Student: The target is a DUF600 domain-containing protein from Bacillaceae: MFSIEQIKYIYCSYEEGLISNDFFYNINGKIVERHKLNDALINVENKDDFSYDTSVVRQKAIVKIINEDIKEMIKLCKEYNREMPTEIKLVYDVKTNKLTTDYKYELVHTIDSDETASSVARRWFEQVKREHI

The starting binder is a nanobody, numbered sequentially along its chain: QVQLQESGGGLVQPGGSLRLSCAASGSTFFIIGMGWYRQVPGKERELVATIASNGRTNFADSARGRFTISRGNAKNTVYLQMNNLKPEDTAVYYCWSKRVLFLYRETWGQGTQVTVSS

Modelled complex:
Amino acid sequence: MFSIEQIKYIYCSYEEGLISNDFFYNINGKIVERHKLNDALINVENKDDFSYDTSVVRQKAIVKIINEDIKEMIKLCKEYNREMPTEIKLVYDVKTNKLTTDYKYELVHTIDSDETASSVARRWFEQVKREHI
Amino acid sequence: QVQLQESGGGLVQPGGSLRLSCAASGSTFFIIGMGWYRQVPGKERELVATIASNGRTNFADSARGRFTISRGNAKNTVYLQMNNLKPEDTAVYYCWSKRVLFLYRETWGQGTQVTVSS
């Protein structure tokens, strides 16, 4: 029976009032960018029967969902007088149905003029890719 | 922003079968579980069956052995196969979904009536 193991990696930055997010995947042991999910299906039996939707429309919809939750979290943090994290890393393992999060509250990308939220997210992708091999 | 649409309810004789379907649309990417609850007027909603994204299932005692639940993740659809139906299974059946990202959220369908009577 065809089975696809999937882990979702979600990066969120909230520094100086600016929300940014990115995400990537582990598909059957391969760490892939969000546009390249189907690259992880190369040489998998019955791949002709299945492919992921990697369209820009789908990607924007996912970003929108992530941003909506972040905005609500910001509101709740204000309501309960709690500090909003500047960086959130979320990992959801579909196979085990386990979700883990890691938070930072200090500035991450803003303090370094050579960095953006995107470059920090890219560094995490490369780190996960190195550690997963 | 998840929408759930049920179908497949109706009138059936005792001992009969029905298959309920629920299609999730909208912001479905982070759904981690789906399932079915039911409600008899004047009573609280009660669990019938759930299925997690990893395929693990959970059933109420009243459903175990008679009902099966399955999920087509590519379609974001959940199915409840109900066999050997009894008059006490008469209720409005609600599709339910759970998603967790940074916040916990539940979504409910509109409900579909199942009536088991002669």

Where do they meet?

Tutor: The structures and binding effects here are all computed, not measured. The binder's CDR1 and CDR3 loops cover a hydrophobic patch of target helices and strands, including Ile10, Ile66 and Leu90. Binder Arg99 and Arg105 form salt bridges with target Asp69, while CDR2 reaches target Lys95.

Student: Would the leucine 103 to arginine variant bind more weakly than the starting nanobody, or more strongly?

Tutor: More weakly, by prediction. In CDR3, Leu103 rests against target Asp69, Glu72 and Leu76, and its backbone hydrogen-bonds to Asp69. Despite those nearby acids, arginine yields no reliable bound structure. The start remains the running best.

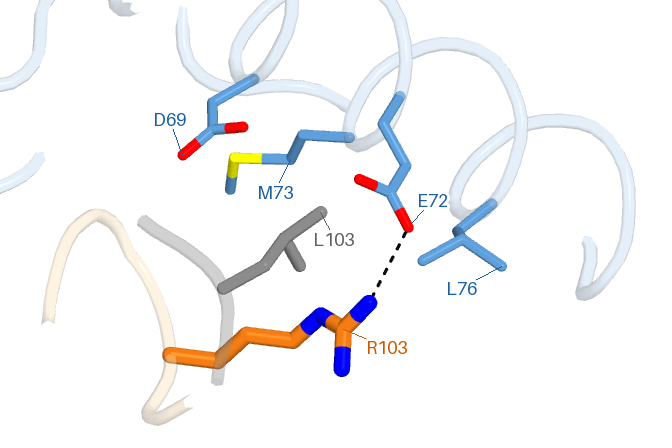
Leucine 103 to arginine beside target Asp69, Glu72 and Leu76, with the old side chain gray, the new orange and target residues blue. Each close-up shows one of several predicted models, with close polar atoms joined by dashes; the discussion ignores those that don't recur across predictions.

Student: Does serine 53 to asparagine make it a weaker binder?

Tutor: No, it is predicted to be far stronger. Ser53, in CDR2, only grazes target Tyr92 and Val94. Asparagine hydrogen-bonds to Tyr92, probably helped by its longer reach. This becomes the running best.

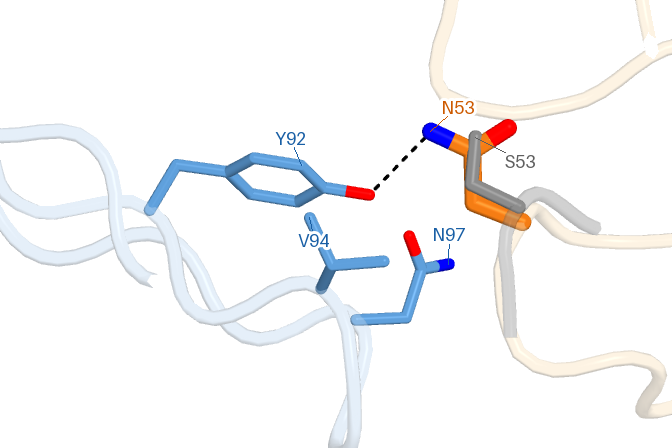
Serine 53 to asparagine beside target Tyr92, Val94 and Asn97.

Student: Would ordering isoleucine 32 to valine give me a better binder?

Tutor: No, expect an equivalent one. Either side chain at this CDR1 position leans on target Tyr92, so the missing carbon seems to matter little. The running best keeps isoleucine.

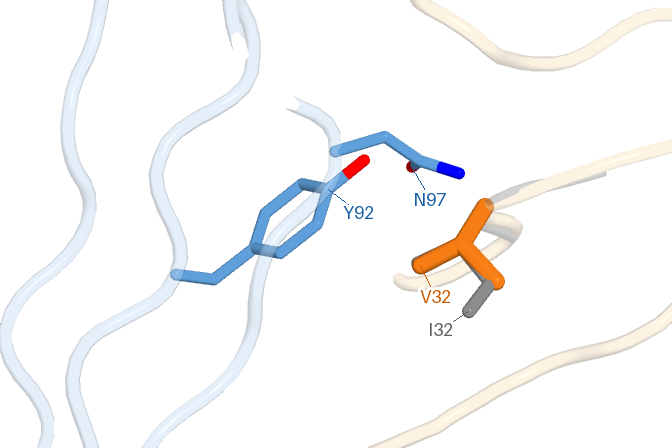
Isoleucine 32 to valine beside target Tyr92 and Asn97.

Student: What would you expect leucine 101 to phenylalanine to do to binding?

Tutor: I expect it to weaken greatly. Leu101, in CDR3, touches target Ile65, Ile66 and Asp69. The ring trades Ile65 for target Ile10 and Leu90, while binder Phe102 and Leu103 lose their backbone hydrogen bonds to Asp69. Its bulk probably displaces the loop, and leucine stays.

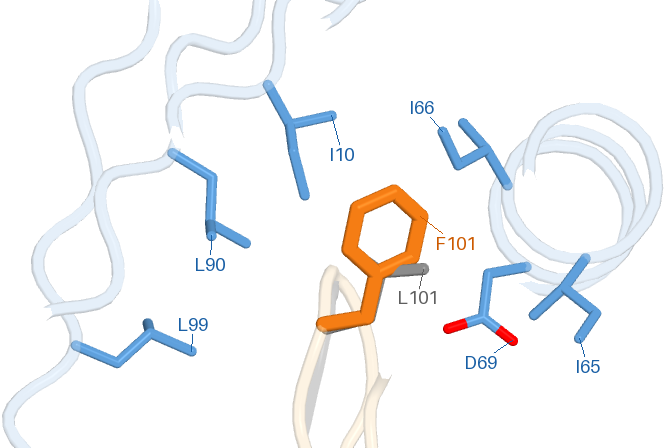
Leucine 101 to phenylalanine among target Ile10, Ile65, Ile66, Asp69 and Leu90.

Student: Does serine 27 to leucine, with leucine 101 to arginine, weaken binding?

Tutor: Yes, the predicted loss is large, and neither is kept. Ser27, in CDR1, and Leu101 both touch target Ile65, but the variant has no dependable placement. Burying a charge among isoleucines could be responsible, though the changes are not separated.

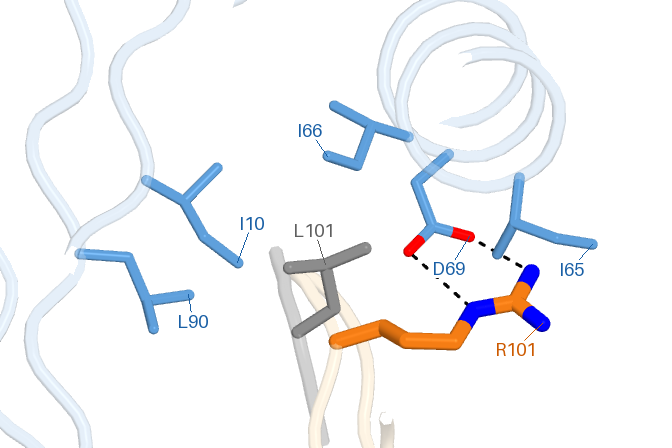
Leucine 101 to arginine among target Ile65, Ile66 and Asp69.

Student: With Asn53 present, would leucine 103 to arginine bind any differently from the running best?

Tutor: Yes, far more weakly in the prediction. Leucine lies against target Asp69, Glu72, Met73 and Leu76, whereas arginine again gives no trustworthy complex. This spot seems to prefer a hydrophobic side chain, and leucine stays.

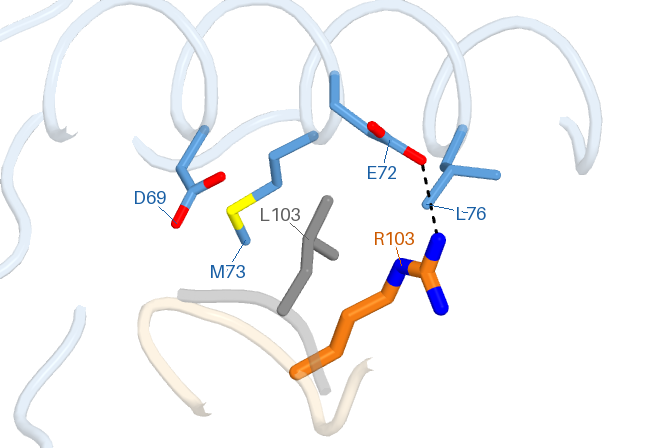
Leucine 103 to arginine beside target Asp69, Glu72, Met73 and Leu76.

Student: Would asparagine 53 to aspartate, with arginine 56 to glycine, bind more weakly or more strongly?

Tutor: More weakly, as modelled, so both are dropped. Asp53 touches target Val94 without asparagine's hydrogen bond to Tyr92. That may explain it, although binder position 56, with no lasting contact before or after, could act indirectly.

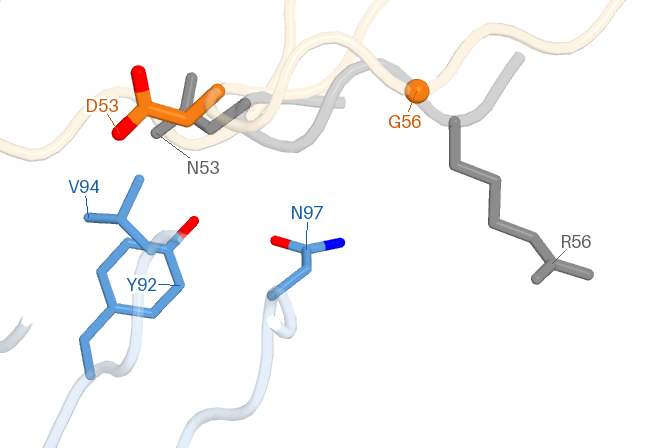
Asparagine 53 to aspartate and arginine 56 to glycine, with target Tyr92 and Val94.

Student: Do valine 100 to methionine and phenylalanine 102 to leucine make a weaker binder?

Tutor: No, a stronger one is predicted. In CDR3, Met100 keeps valine's contact with target Leu99. Leu102 occupies the ring's pocket by target Cys12, Ile70, Ile88 and Leu90, giving up Ile66 but adding packing against Asp69 and Met73. Binder Ile32 also gains a backbone hydrogen bond to target Asn97. Flexible side chains may settle in better, though neither earns the credit alone. Both enter the running best.

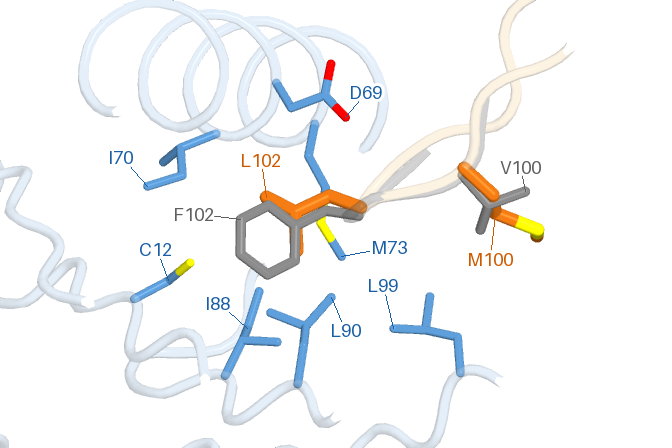
Valine 100 to methionine and phenylalanine 102 to leucine among target Cys12, Met73, Leu90 and Leu99.

Student: Would ordering isoleucine 32 to valine on this background give me a better binder?

Tutor: Yes, a better one by prediction, and it is carried forward. Valine preserves the contacts with target Tyr92 and Asn97. Binder Met100 now reaches Tyr92 too, although binder Asn54 stops touching Asn97. Perhaps valine makes room for methionine, which would explain why the earlier round shows no gain.

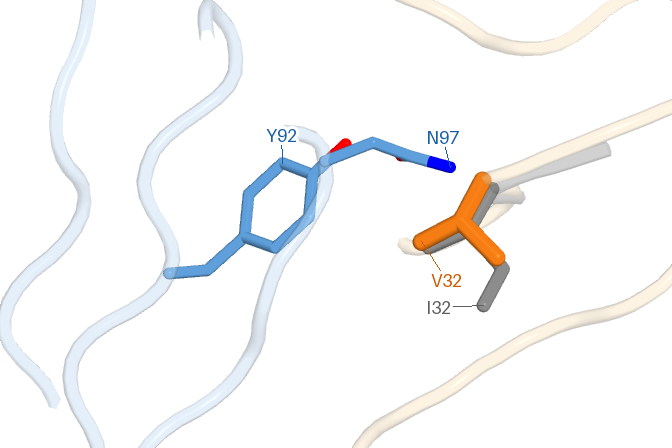
Isoleucine 32 to valine beside target Tyr92 and Asn97.

Student: What would you expect from asparagine 53 to phenylalanine with asparagine 54 to valine?

Tutor: Much weaker predicted binding. The asparagines hydrogen-bond to target Tyr92 and the Lys95 backbone, respectively. Neither replacement side chain can do that, which may be why no convincing complex emerges. Both asparagines stay.

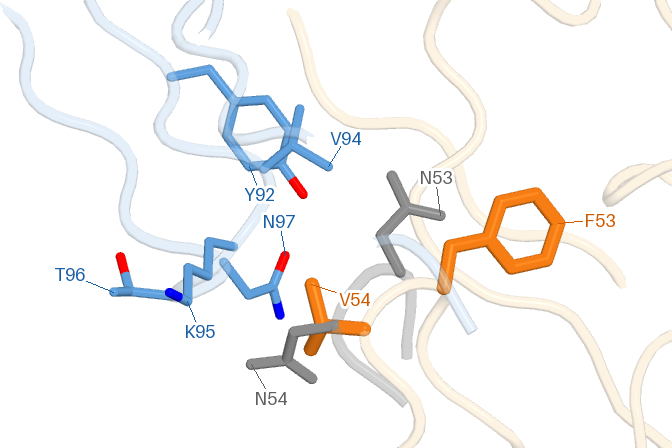
Asparagine 53 to phenylalanine and asparagine 54 to valine beside target Tyr92 and Lys95.

Student: Does leucine 103 to glutamine weaken binding?

Tutor: Yes, sharply in the prediction, so leucine stays. Glutamine retains only target Glu72, losing Leu76 and the backbone bond to Asp69. Binder Val32 also loses its bond to target Asn97. A polar side chain apparently seats this loop poorly.

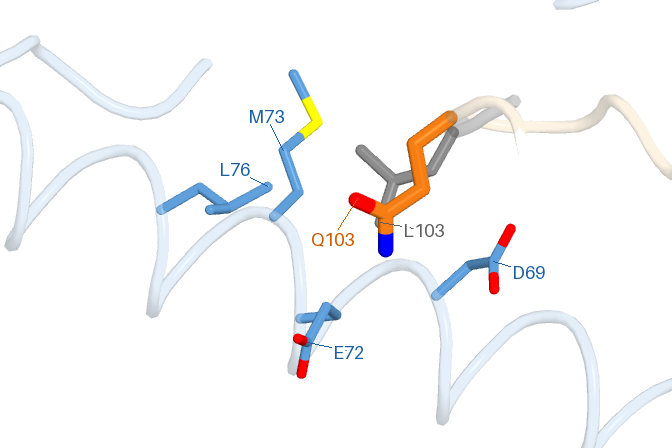
Leucine 103 to glutamine beside target Asp69, Glu72 and Leu76.

Student: Would valine 32 to phenylalanine leave binding any different?

Tutor: Yes, it is computed to be far weaker. The ring touches target Tyr92 and Leu99, but the backbone bond to Asn97 disappears, and binder Met100 leaves Tyr92. Crowding is the likely cause, and valine stays.

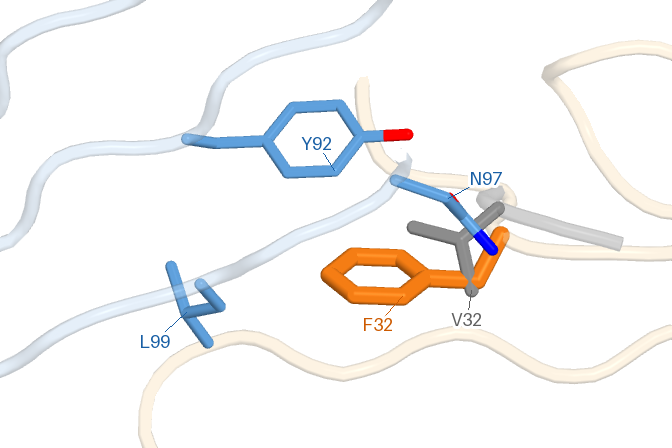
Valine 32 to phenylalanine beside target Tyr92, Asn97 and Leu99.

Student: Would asparagine 54 to valine alone bind more weakly or more strongly?

Tutor: Far more weakly, as modelled. Valine touches target Lys95 and Thr96 but cannot supply asparagine's hydrogen bond to the Lys95 backbone. Packing seems a poor substitute, and asparagine stays.

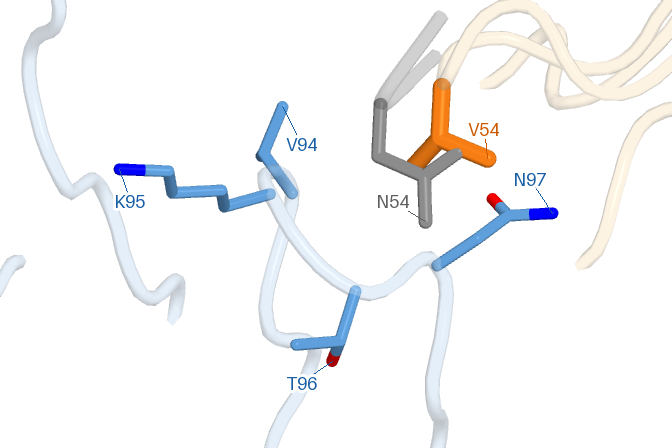
Asparagine 54 to valine beside target Lys95 and Thr96.

Student: Do phenylalanine 30 to tryptophan and valine 32 to threonine make a weaker binder?

Tutor: Yes, weaker by prediction, and neither is kept. In CDR1, Trp30 covers the same target isoleucines as phenylalanine. Thr32 still touches target Tyr92 but loses the bond to Asn97, while binder Met100 and Leu101 lose target Tyr92 and Asp69, respectively. Either added bulk or added polarity could be responsible.

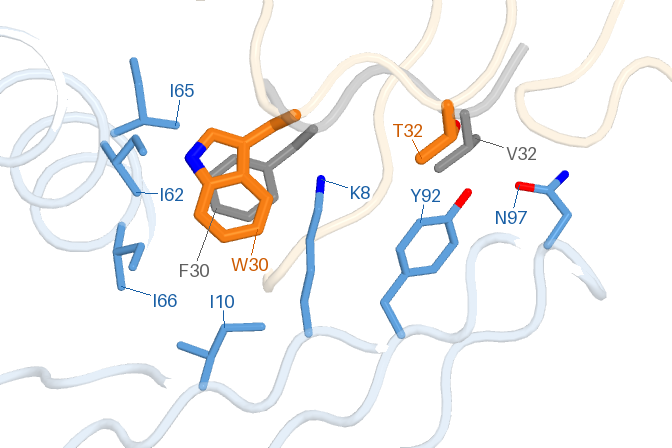
Phenylalanine 30 to tryptophan and valine 32 to threonine among target Ile10, Ile62, Tyr92 and Asn97.

Student: Would ordering arginine 99 to glutamine give me a better binder?

Tutor: No, expect a much worse one. Neutral glutamine loses the salt bridge to target Asp69 and finds no stable partner. Binder Val32 and Met100 lose contacts too, and Leu101 shifts, suggesting that arginine helps position the loops. It stays.

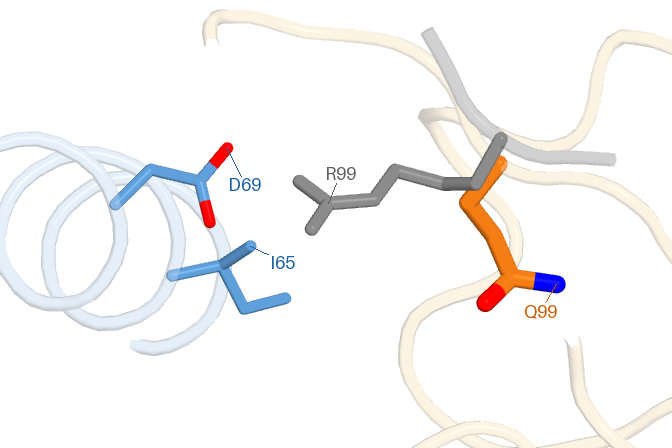
Arginine 99 to glutamine beside target Ile65 and Asp69.

Student: What would you expect phenylalanine 29 to threonine, with leucine 103 to isoleucine, to do?

Tutor: Probably nothing to predicted binding, so the running best stands. In CDR1, Thr29 keeps target Ile62 and the backbone bond to Lys8, but sheds the ring's other packing. Ile103 keeps its backbone bond to target Asp69 and trades Leu76 for Met73. Both changes may be tolerated, or their effects may cancel.

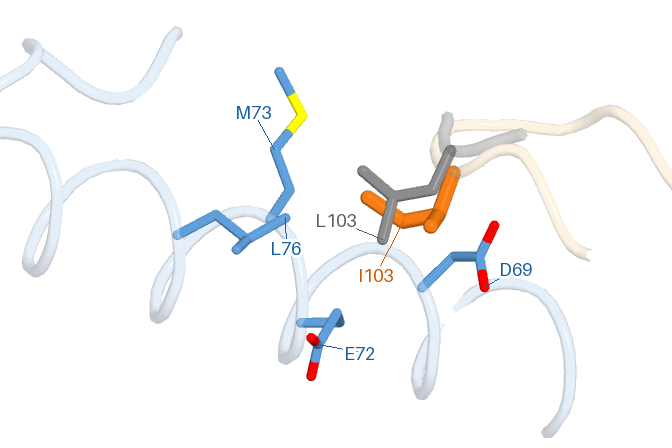
Leucine 103 to isoleucine beside target Asp69, Met73 and Leu76.

Student: Does phenylalanine 30 to isoleucine, with asparagine 53 to aspartate, weaken binding?

Tutor: Yes, the computed loss is large, and both are dropped. Ile30 abandons target Ile10, Ile62, Ile65 and Ile66 for Lys8 and Tyr92, while Asp53 keeps the hydrogen bond to Tyr92 this time. Lost ring packing is a plausible cause, but the new charge may contribute.

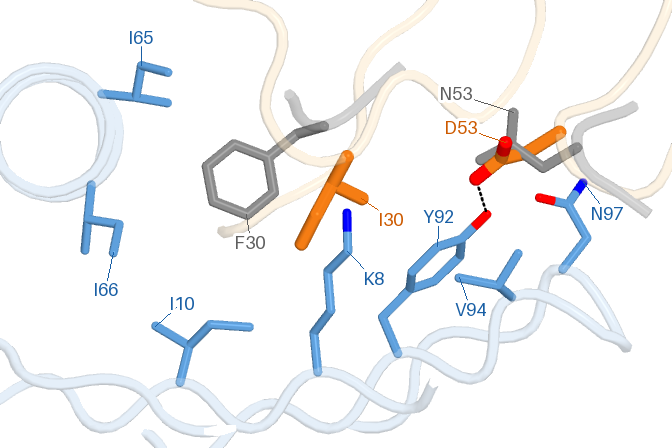
Phenylalanine 30 to isoleucine and asparagine 53 to aspartate among target Lys8, Ile10, Ile66 and Tyr92.

Student: Which design is best overall?

Tutor: The one carrying Val32, Asn53, Met100 and Leu102, predicted to bind far better than the start: QVQLQESGGGLVQPGGSLRLSCAASGSTFFIVGMGWYRQVPGKERELVATIANNGRTNFADSARGRFTISRGNAKNTVYLQMNNLKPEDTAVYYCWSKRMLLLYRETWGQGTQVTVSS

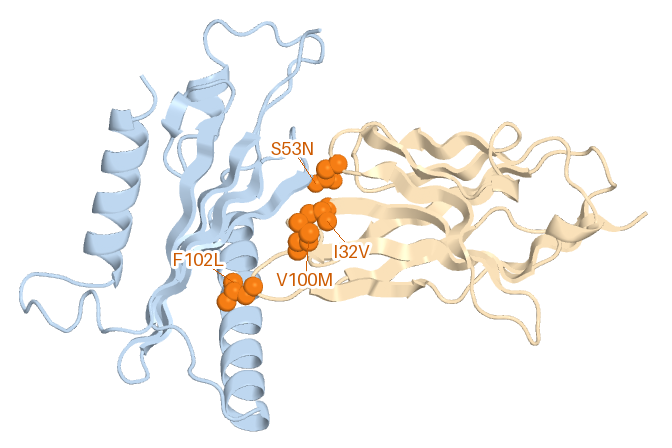
The final complex, with the target pale blue, the binder pale orange and side chains that differ from the start as orange spheres.

Student: What does this target want from a binder?

Tutor: The predictions favor hydrophobic cover for its helices and strands: an aromatic Phe30, leucine at 101, the Met100 and Leu102 pair, and an aliphatic side chain at 103. Alongside that pair, they prefer a small Val32.

They also favor polar anchors. Binder Arg99, Arg105 and the backbone at 102 and 103 engage target Asp69, while binder Asn53 and Asn54 hydrogen-bond to target Tyr92 and the Lys95 backbone. They argue against phenylalanine at binder positions 32 or 101, polar or charged side chains at 103, neutralizing Arg99, and making those CDR2 asparagines hydrophobic.